Antibody Fv designs against an Actinomycetota HMA domain-containing protein

Target, an HMA domain-containing protein from Actinomycetota: MEMTLETTLKITGMHCQSCAQRLSQRLERRDGVIKADVDVAGTAKVRYDENRVNAEQLGQVVCTAGFELV

Starting Fv, with heavy (HC) and light (LC) chains each numbered sequentially: VH: QVQLVQSGAEVKKPGSSVKVSCRASGGTSSNPIISWVRQAPGQGLEWMGGIFLGDGTPHYAQKFQGRVTITADASTSTAYMELSSLRSEDTAVYYCARRDLYDPDSSEYHPRGLEYWGQGTLVTVSS VL: AIRMTQSPSSVSASVGDRVTITCRASQSILSSLAWYQQKPGKAPKLLIYSASRLESGVPSRFSGSGSGTDFTLTISSLQPEDFATYYCQQTYRILRTFGPGTKVDIK

Co-folded model of the target and the binder:
């Protein structure tokens, strides 16, 4: 049985692939994040362990990385 | 030190448009966001929209969608706000304000508010 | 859009008083809240960002607290220069919203 969730965050302020890569790395460093697929067009699909991180905390990673939630 | 200098006061007739400029000078290595905020006489602050100065992506409050256009010219570090189909209730002071994207003096990055404000531009709409 | 409310709408206070202003968001904004001071005829001035972090140059008598939906600005000992209108602003979503403001008047 899997205790994982997936969320899609809508993000603005990314304008290059290196921005998307940096955000993916920041999300994946967060304890409980399994995978973060960040598209420079403005989405982050994040799979995570709900017992170790929640969607609010994932949104906070986006903000502290210097981007904005839509 | 960041400074925001806005274009001067304007008197407009109903049905016309106004375009206010905001030139930013100075600043850190962050990708700034320029917001436009208005304040009608005796009223509170109203966020109209904003733009990333570096890539020109605008965002608009729903109330102003369709009437406001926010643009940026990165080569002159200038943002513009144009409001069309002016009505008397659009009489207000229009501010530009800037947010830097992160705090280089912190071990944690904390999103800033609107750190820097222009002097304001009075737009009066009267017949 | 995230709706912001403030309480009270106005307060009369004396120099030296402790003044508390509250701000409520219609949904969780985590700690993404800013506080501004505005005096008549002037642009607003950022006081506090991220709910509790004091902007450079702002006196330490100002403090902020809260997370989620309920936030507080406190002036520990009101000074004559603190008579102004105070606004909260959510900074969680790109579509920013301000609270309606709280006017602090001298008694």

All structures and effects on binding were computed, and none has been tested by experiment.

1. Introducing HC F52Y and HC P111F into the starting design lowered predicted binding. In CDR-H2, F52 had rested against target T12, G13 and E68, whereas the more polar tyrosine no longer touched E68. In CDR-H3, the phenylalanine gave up the proline's contact with target C63 and only grazed E68, while HC Y109 lost target T64. Both replacements added bulk yet reduced packing, and neither was kept.

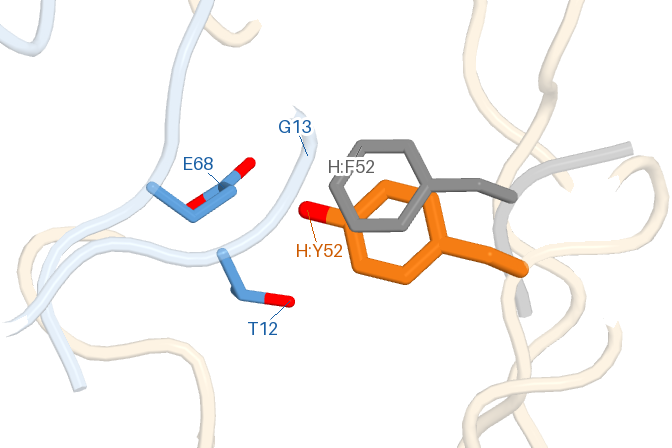
HC F52Y beside target T12, G13 and E68, with the old side chain in gray, the new one in orange and target residues in blue. The close-ups each come from a single predicted structure, whose polar contacts are dashed; a bond that most other predictions lack is treated as absent in the text.

2. In the variant with HC R99K, HC Y109F, LC T91S and LC I94Q, predicted recognition was far poorer than in the starting design. No reliable binding arrangement emerged. HC R99 had formed a salt bridge with target E68, HC Y109 had touched target T64, and LC T91 had brushed E68. LC I94 had lain against target T12, E68 and V70. Shortening the cation or making that nonpolar side chain polar could have been costly, but the effects could not be separated.

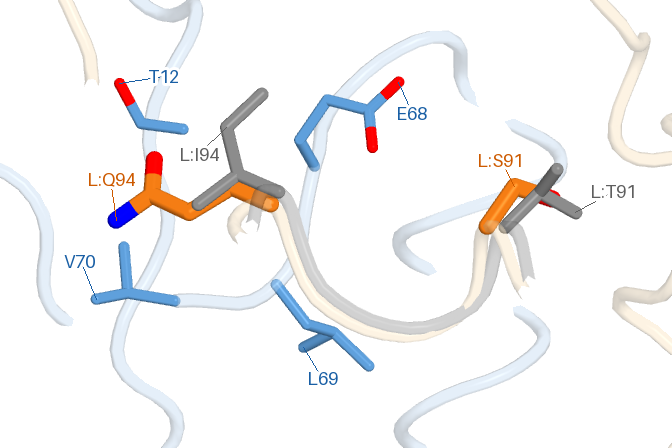
LC I94Q and T91S, overlaid on the earlier design's pose, with target T12, E68, L69 and V70.

3. HC P111W with LC L30N was expected to make binding much weaker. The complex could not be modeled with confidence. Tryptophan may have been too large for the proline's place beside target C63, and asparagine removed the nonpolar surface that LC L30 had laid against target E56 and Q60. The starting design remained the best design so far.

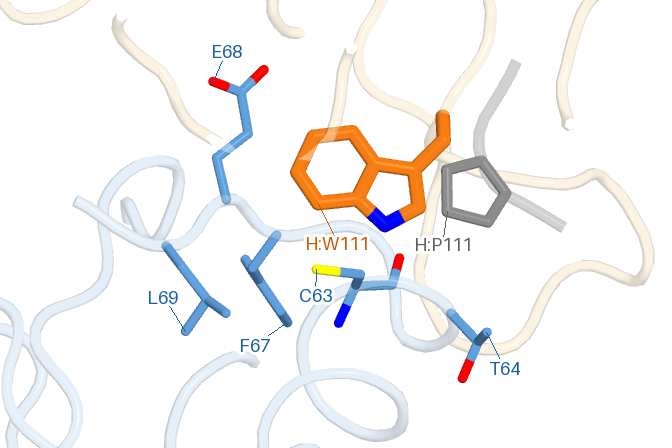
HC P111W near target C63, T64, F67, E68 and L69.

4. In the LC L30F and LC Y92F variant, predicted recognition was better. F30, in CDR-L1, kept target E56 and Q60 and added Q57. F92, in CDR-L3, kept target L69 and added G59 and C63. Broader coverage of this target helix by nonpolar rings apparently outweighed the loss of a hydrogen bond from LC S28 to target E56. Both replacements were carried forward.

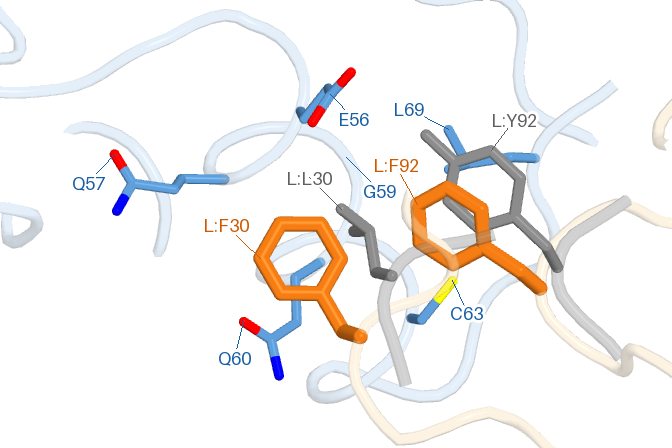
LC Y92F and L30F with target E56, Q57, G59, Q60, C63 and L69.

5. Adding HC D55Q, HC D103Y, HC Y109T and LC I94L left predicted binding about level with design 4. HC Q55 gained a hydrogen bond to target H15, and HC T109 a main-chain bond to target T64. However, HC Y103 traded a salt bridge with target R22 for contact with F67, and both LC L94 and HC H59 lost target T12. Gains and losses may have canceled, and none of the replacements was kept.

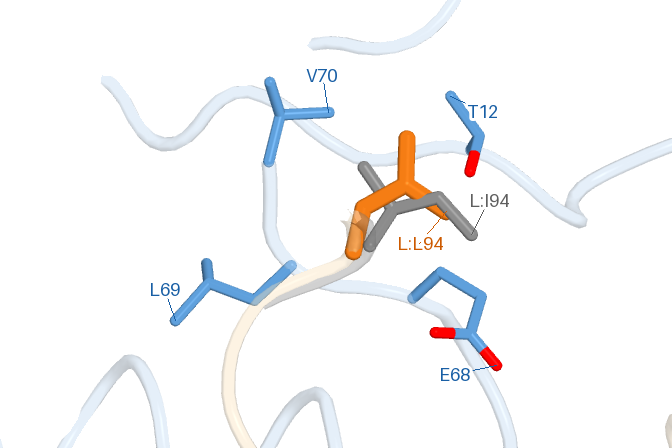
LC I94L with target T12, E68, L69 and V70.

6. With HC P32Y, HC D55S, LC S32L and LC I94A, predicted recognition improved over design 4. LC L32, in CDR-L1, reached target C63, giving that hydrophobic side chain a partner the serine had not provided. LC A94 shed contacts but kept target V70 and the main-chain hydrogen bond to L69. Neither new HC residue touched the target steadily. Nearby, HC F52 shifted from target T12 and E68 toward H15, HC H59 lost its T12 hydrogen bond but gained V70, and HC L101 met target G13. No single replacement could be credited, and all four were carried forward.

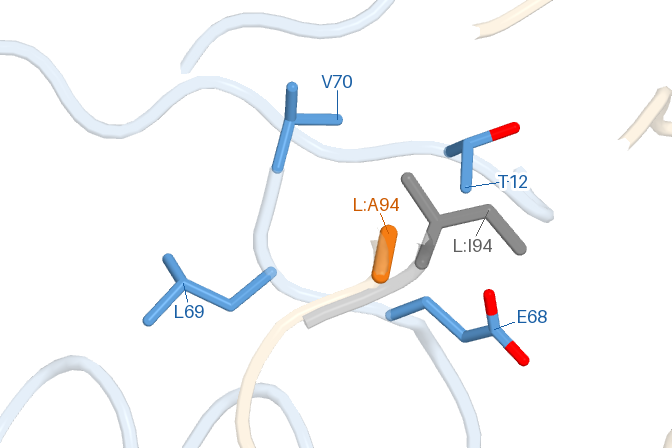
LC I94A with target T12, E68, L69 and V70.

7. HC Y109Q with LC R93M was expected to make binding weaker than in design 6. HC Q109 kept target T64 and G66, adding A65 and a main-chain bond to T64. LC M93 still touched target L69 but lost the arginine's salt bridge with E56 and hydrogen bond to the V70 backbone. Those polar losses seemed the likelier cause.

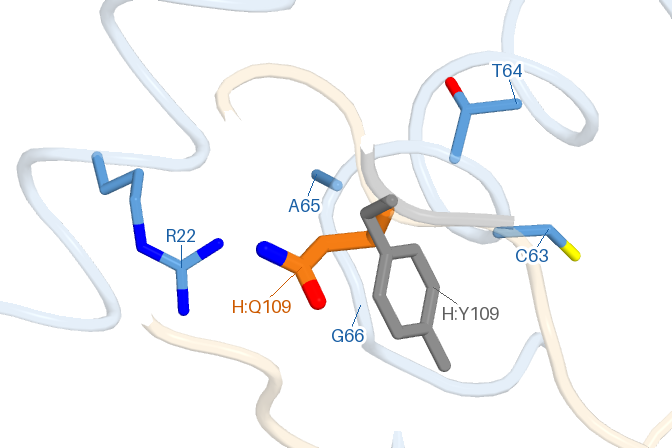
HC Y109Q with target R22, C63, T64, A65 and G66.

8. In the HC N31S and HC S106N variant, predicted recognition was essentially intact. The shorter S31, in CDR-H1, lost a hydrogen bond to target H15 and only brushed it, while HC position 106 grazed target R26 with either residue. The H15 bond therefore appeared to contribute little. Design 6 was retained.

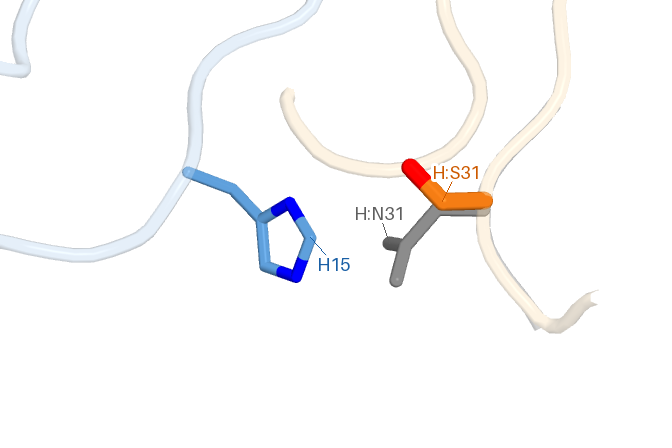
HC N31S beside target H15.

9. Introducing HC H59N, HC L101N, LC T91S and LC F92L sharply lowered predicted binding. The variant had no dependable placement on the target. HC H59 had covered target T12 and V70, HC L101 target G13, and LC F92 target E56, G59, C63 and L69; LC T91 had only grazed C63. Smaller or more polar side chains plausibly stripped packing from several sites at once.

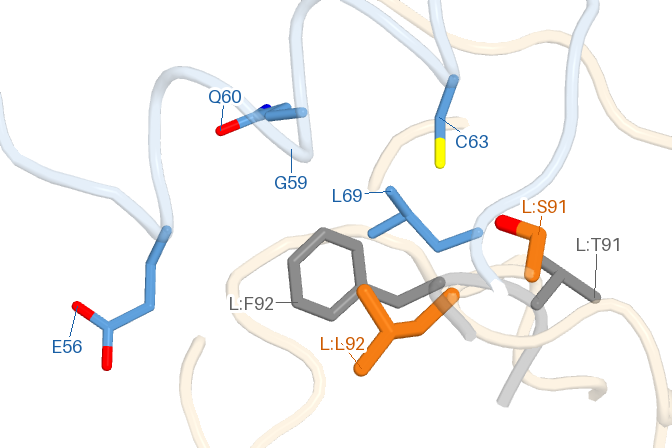
LC F92L and T91S with target E56, G59, Q60, C63 and L69.

10. With HC L101A and HC S106T, predicted recognition was poorer than in the best design so far. Alanine did not reach target G13, and threonine lost the serine's faint contact with target R26. Because glycine offers no side chain, covering it probably required the reach of leucine from CDR-H3.

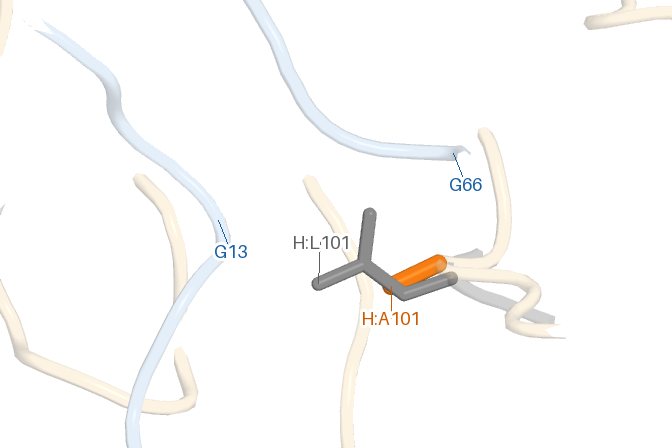
HC L101A near target G13 and G66.

11. LC R53Y alone was expected to make binding stronger. Neither residue at this CDR-L2 position made steady contact with the target, so the contacts did not explain the gain. An indirect effect of removing a positive charge was one possibility. This became the best design so far.

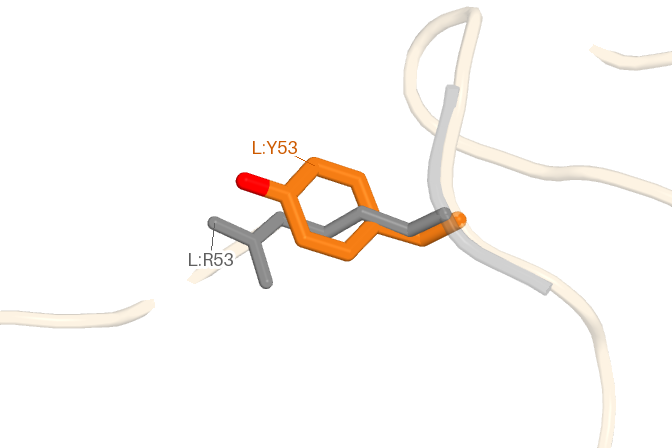
LC R53Y, with no target residue close enough to be drawn.

12. In the HC E115A and LC F30S variant, predicted recognition was far poorer than in design 11. HC position 115 had no steady target contact with either residue. LC S30 formed hydrogen bonds with target E56 and Q60 but lost Q57, and LC S28 regained its bond to E56. HC F52 also moved off target M14 and H15, and HC L101 off G13. The new hydrogen bonds apparently could not replace the ring's packing, although an indirect effect of HC E115A remained possible.

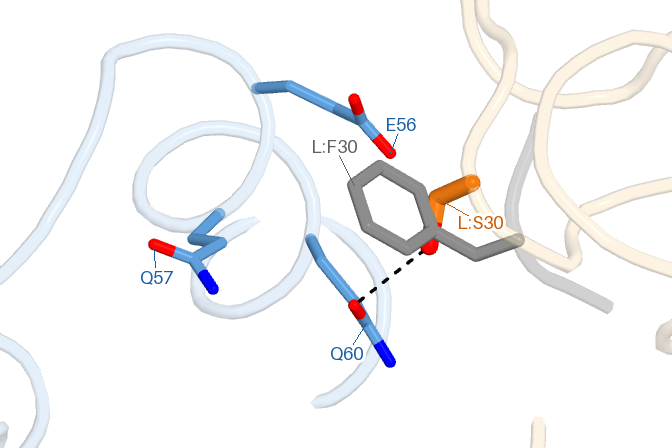
LC F30S with target E56, Q57 and Q60.

13. Introducing LC A94S left predicted binding about the same. Serine lost the contact with target V70 but kept the main-chain hydrogen bond to L69, as isoleucine, leucine and alanine had. The backbone at this CDR-L3 position thus seemed more important than side-chain packing. Alanine was retained.

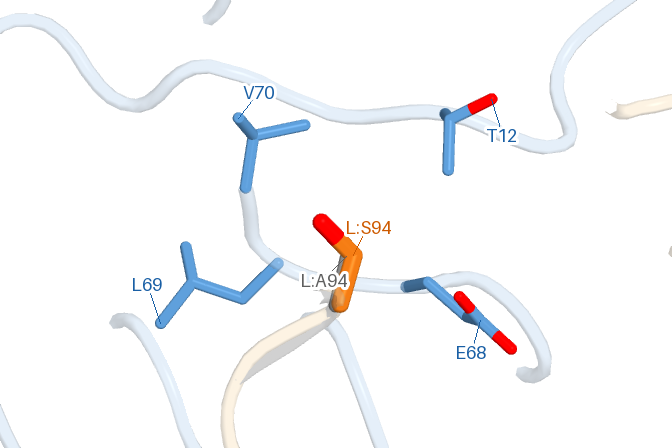
LC A94S with target T12, E68, L69 and V70.

14. With HC R99H, HC P104Q, LC L32T and LC F92W, predicted recognition fell far below that of design 11. The largely neutral HC H99 reduced the salt bridge with target E68 to a hydrogen bond, and HC Q104 only skimmed target A65, where proline had sat closely. LC T32 lost target C63. The larger LC W92 reached C63 and Q60 but left E56. HC I33, LC F30 and LC A94 also lost contacts, suggesting widespread loosening.

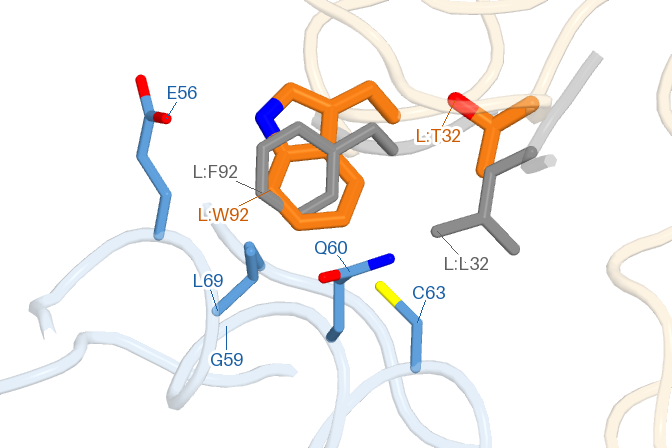
LC F92W and L32T with target E56, G59, Q60, C63 and L69.

15. HC I33V, HC G113P, LC F30Y and LC R93I together were expected to make binding much weaker. The modeled binding position was too uncertain to interpret. Valine shortened a side chain lying against target E68, tyrosine added a hydroxyl beside the target helix, and isoleucine could not supply the arginine's hydrogen bond to target V70. Proline may also have distorted CDR-H3, although the glycine had made no steady target contact.

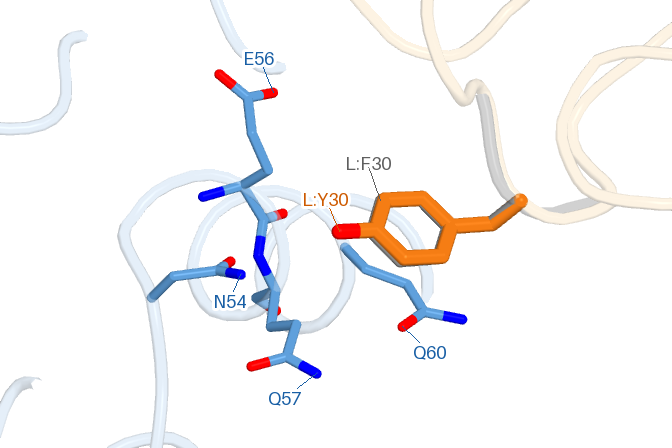
LC F30Y, overlaid on the earlier design's pose, with target N54, E56, Q57 and Q60.

16. In the variant with HC F52D, D103E, S106N and P111M, predicted recognition was poorer than in design 11. HC D52 exchanged packing across target G13, M14 and H15 for hydrogen bonds to G13 and H15, while HC L101 lost G13. HC E103 preserved the salt bridge with target R22, HC N106 left target R26, and HC M111 settled against target C63. Replacing the ring with a small charged group was a plausible, though not isolated, cause.

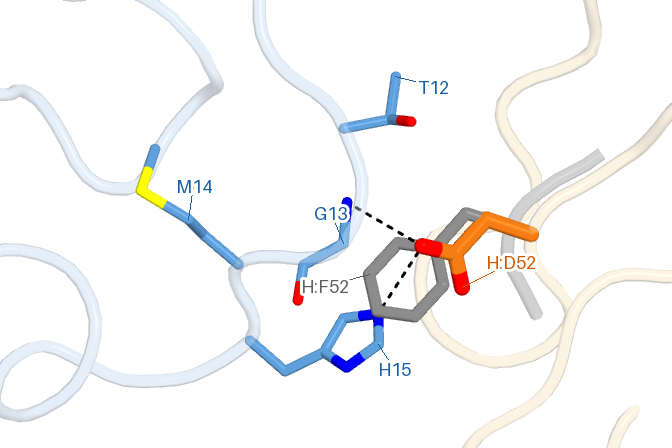
HC F52D with target T12, G13, M14 and H15.

Design 11 was the best overall, with a confidently modeled interface and predicted binding far better than at the start. It carried HC P32Y and D55S, and LC L30F, S32L, R53Y, Y92F and I94A.

Final sequence: VH: QVQLVQSGAEVKKPGSSVKVSCRASGGTSSNYIISWVRQAPGQGLEWMGGIFLGSGTPHYAQKFQGRVTITADASTSTAYMELSSLRSEDTAVYYCARRDLYDPDSSEYHPRGLEYWGQGTLVTVSS VL: AIRMTQSPSSVSASVGDRVTITCRASQSIFSLLAWYQQKPGKAPKLLIYSASYLESGVPSRFSGSGSGTDFTLTISSLQPEDFATYYCQQTFRALRTFGPGTKVDIK

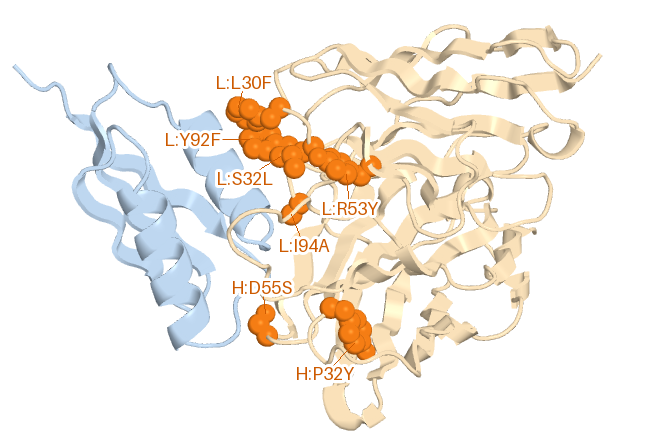
The final complex, with the target in pale blue, the binder in pale orange and side chains that differ from the start as orange spheres.

The predictions favored nonpolar coverage of the target helix from E56 to C63, using phenylalanine at LC 30 and 92 and leucine at LC 32. They likewise favored HC F52 and L101 over the target G13 to H15 loop, with HC P104 and Y109 against target T64 to G66. Charge pairing persisted between HC R99 and LC R96 and target E68, and between an acidic HC 103 and target R22. Target L69 and V70 were held by LC R93 and the backbone of LC 94, where a small side chain sufficed. LC Y53 was favored without direct contact.

The predictions argued against trading these rings for small polar residues, shortening the hydrophobic side chains, replacing arginine at HC 99 or LC 93, or placing large aromatics at HC 111. Most of these preferences came from combined replacements and remained inferences for any single position.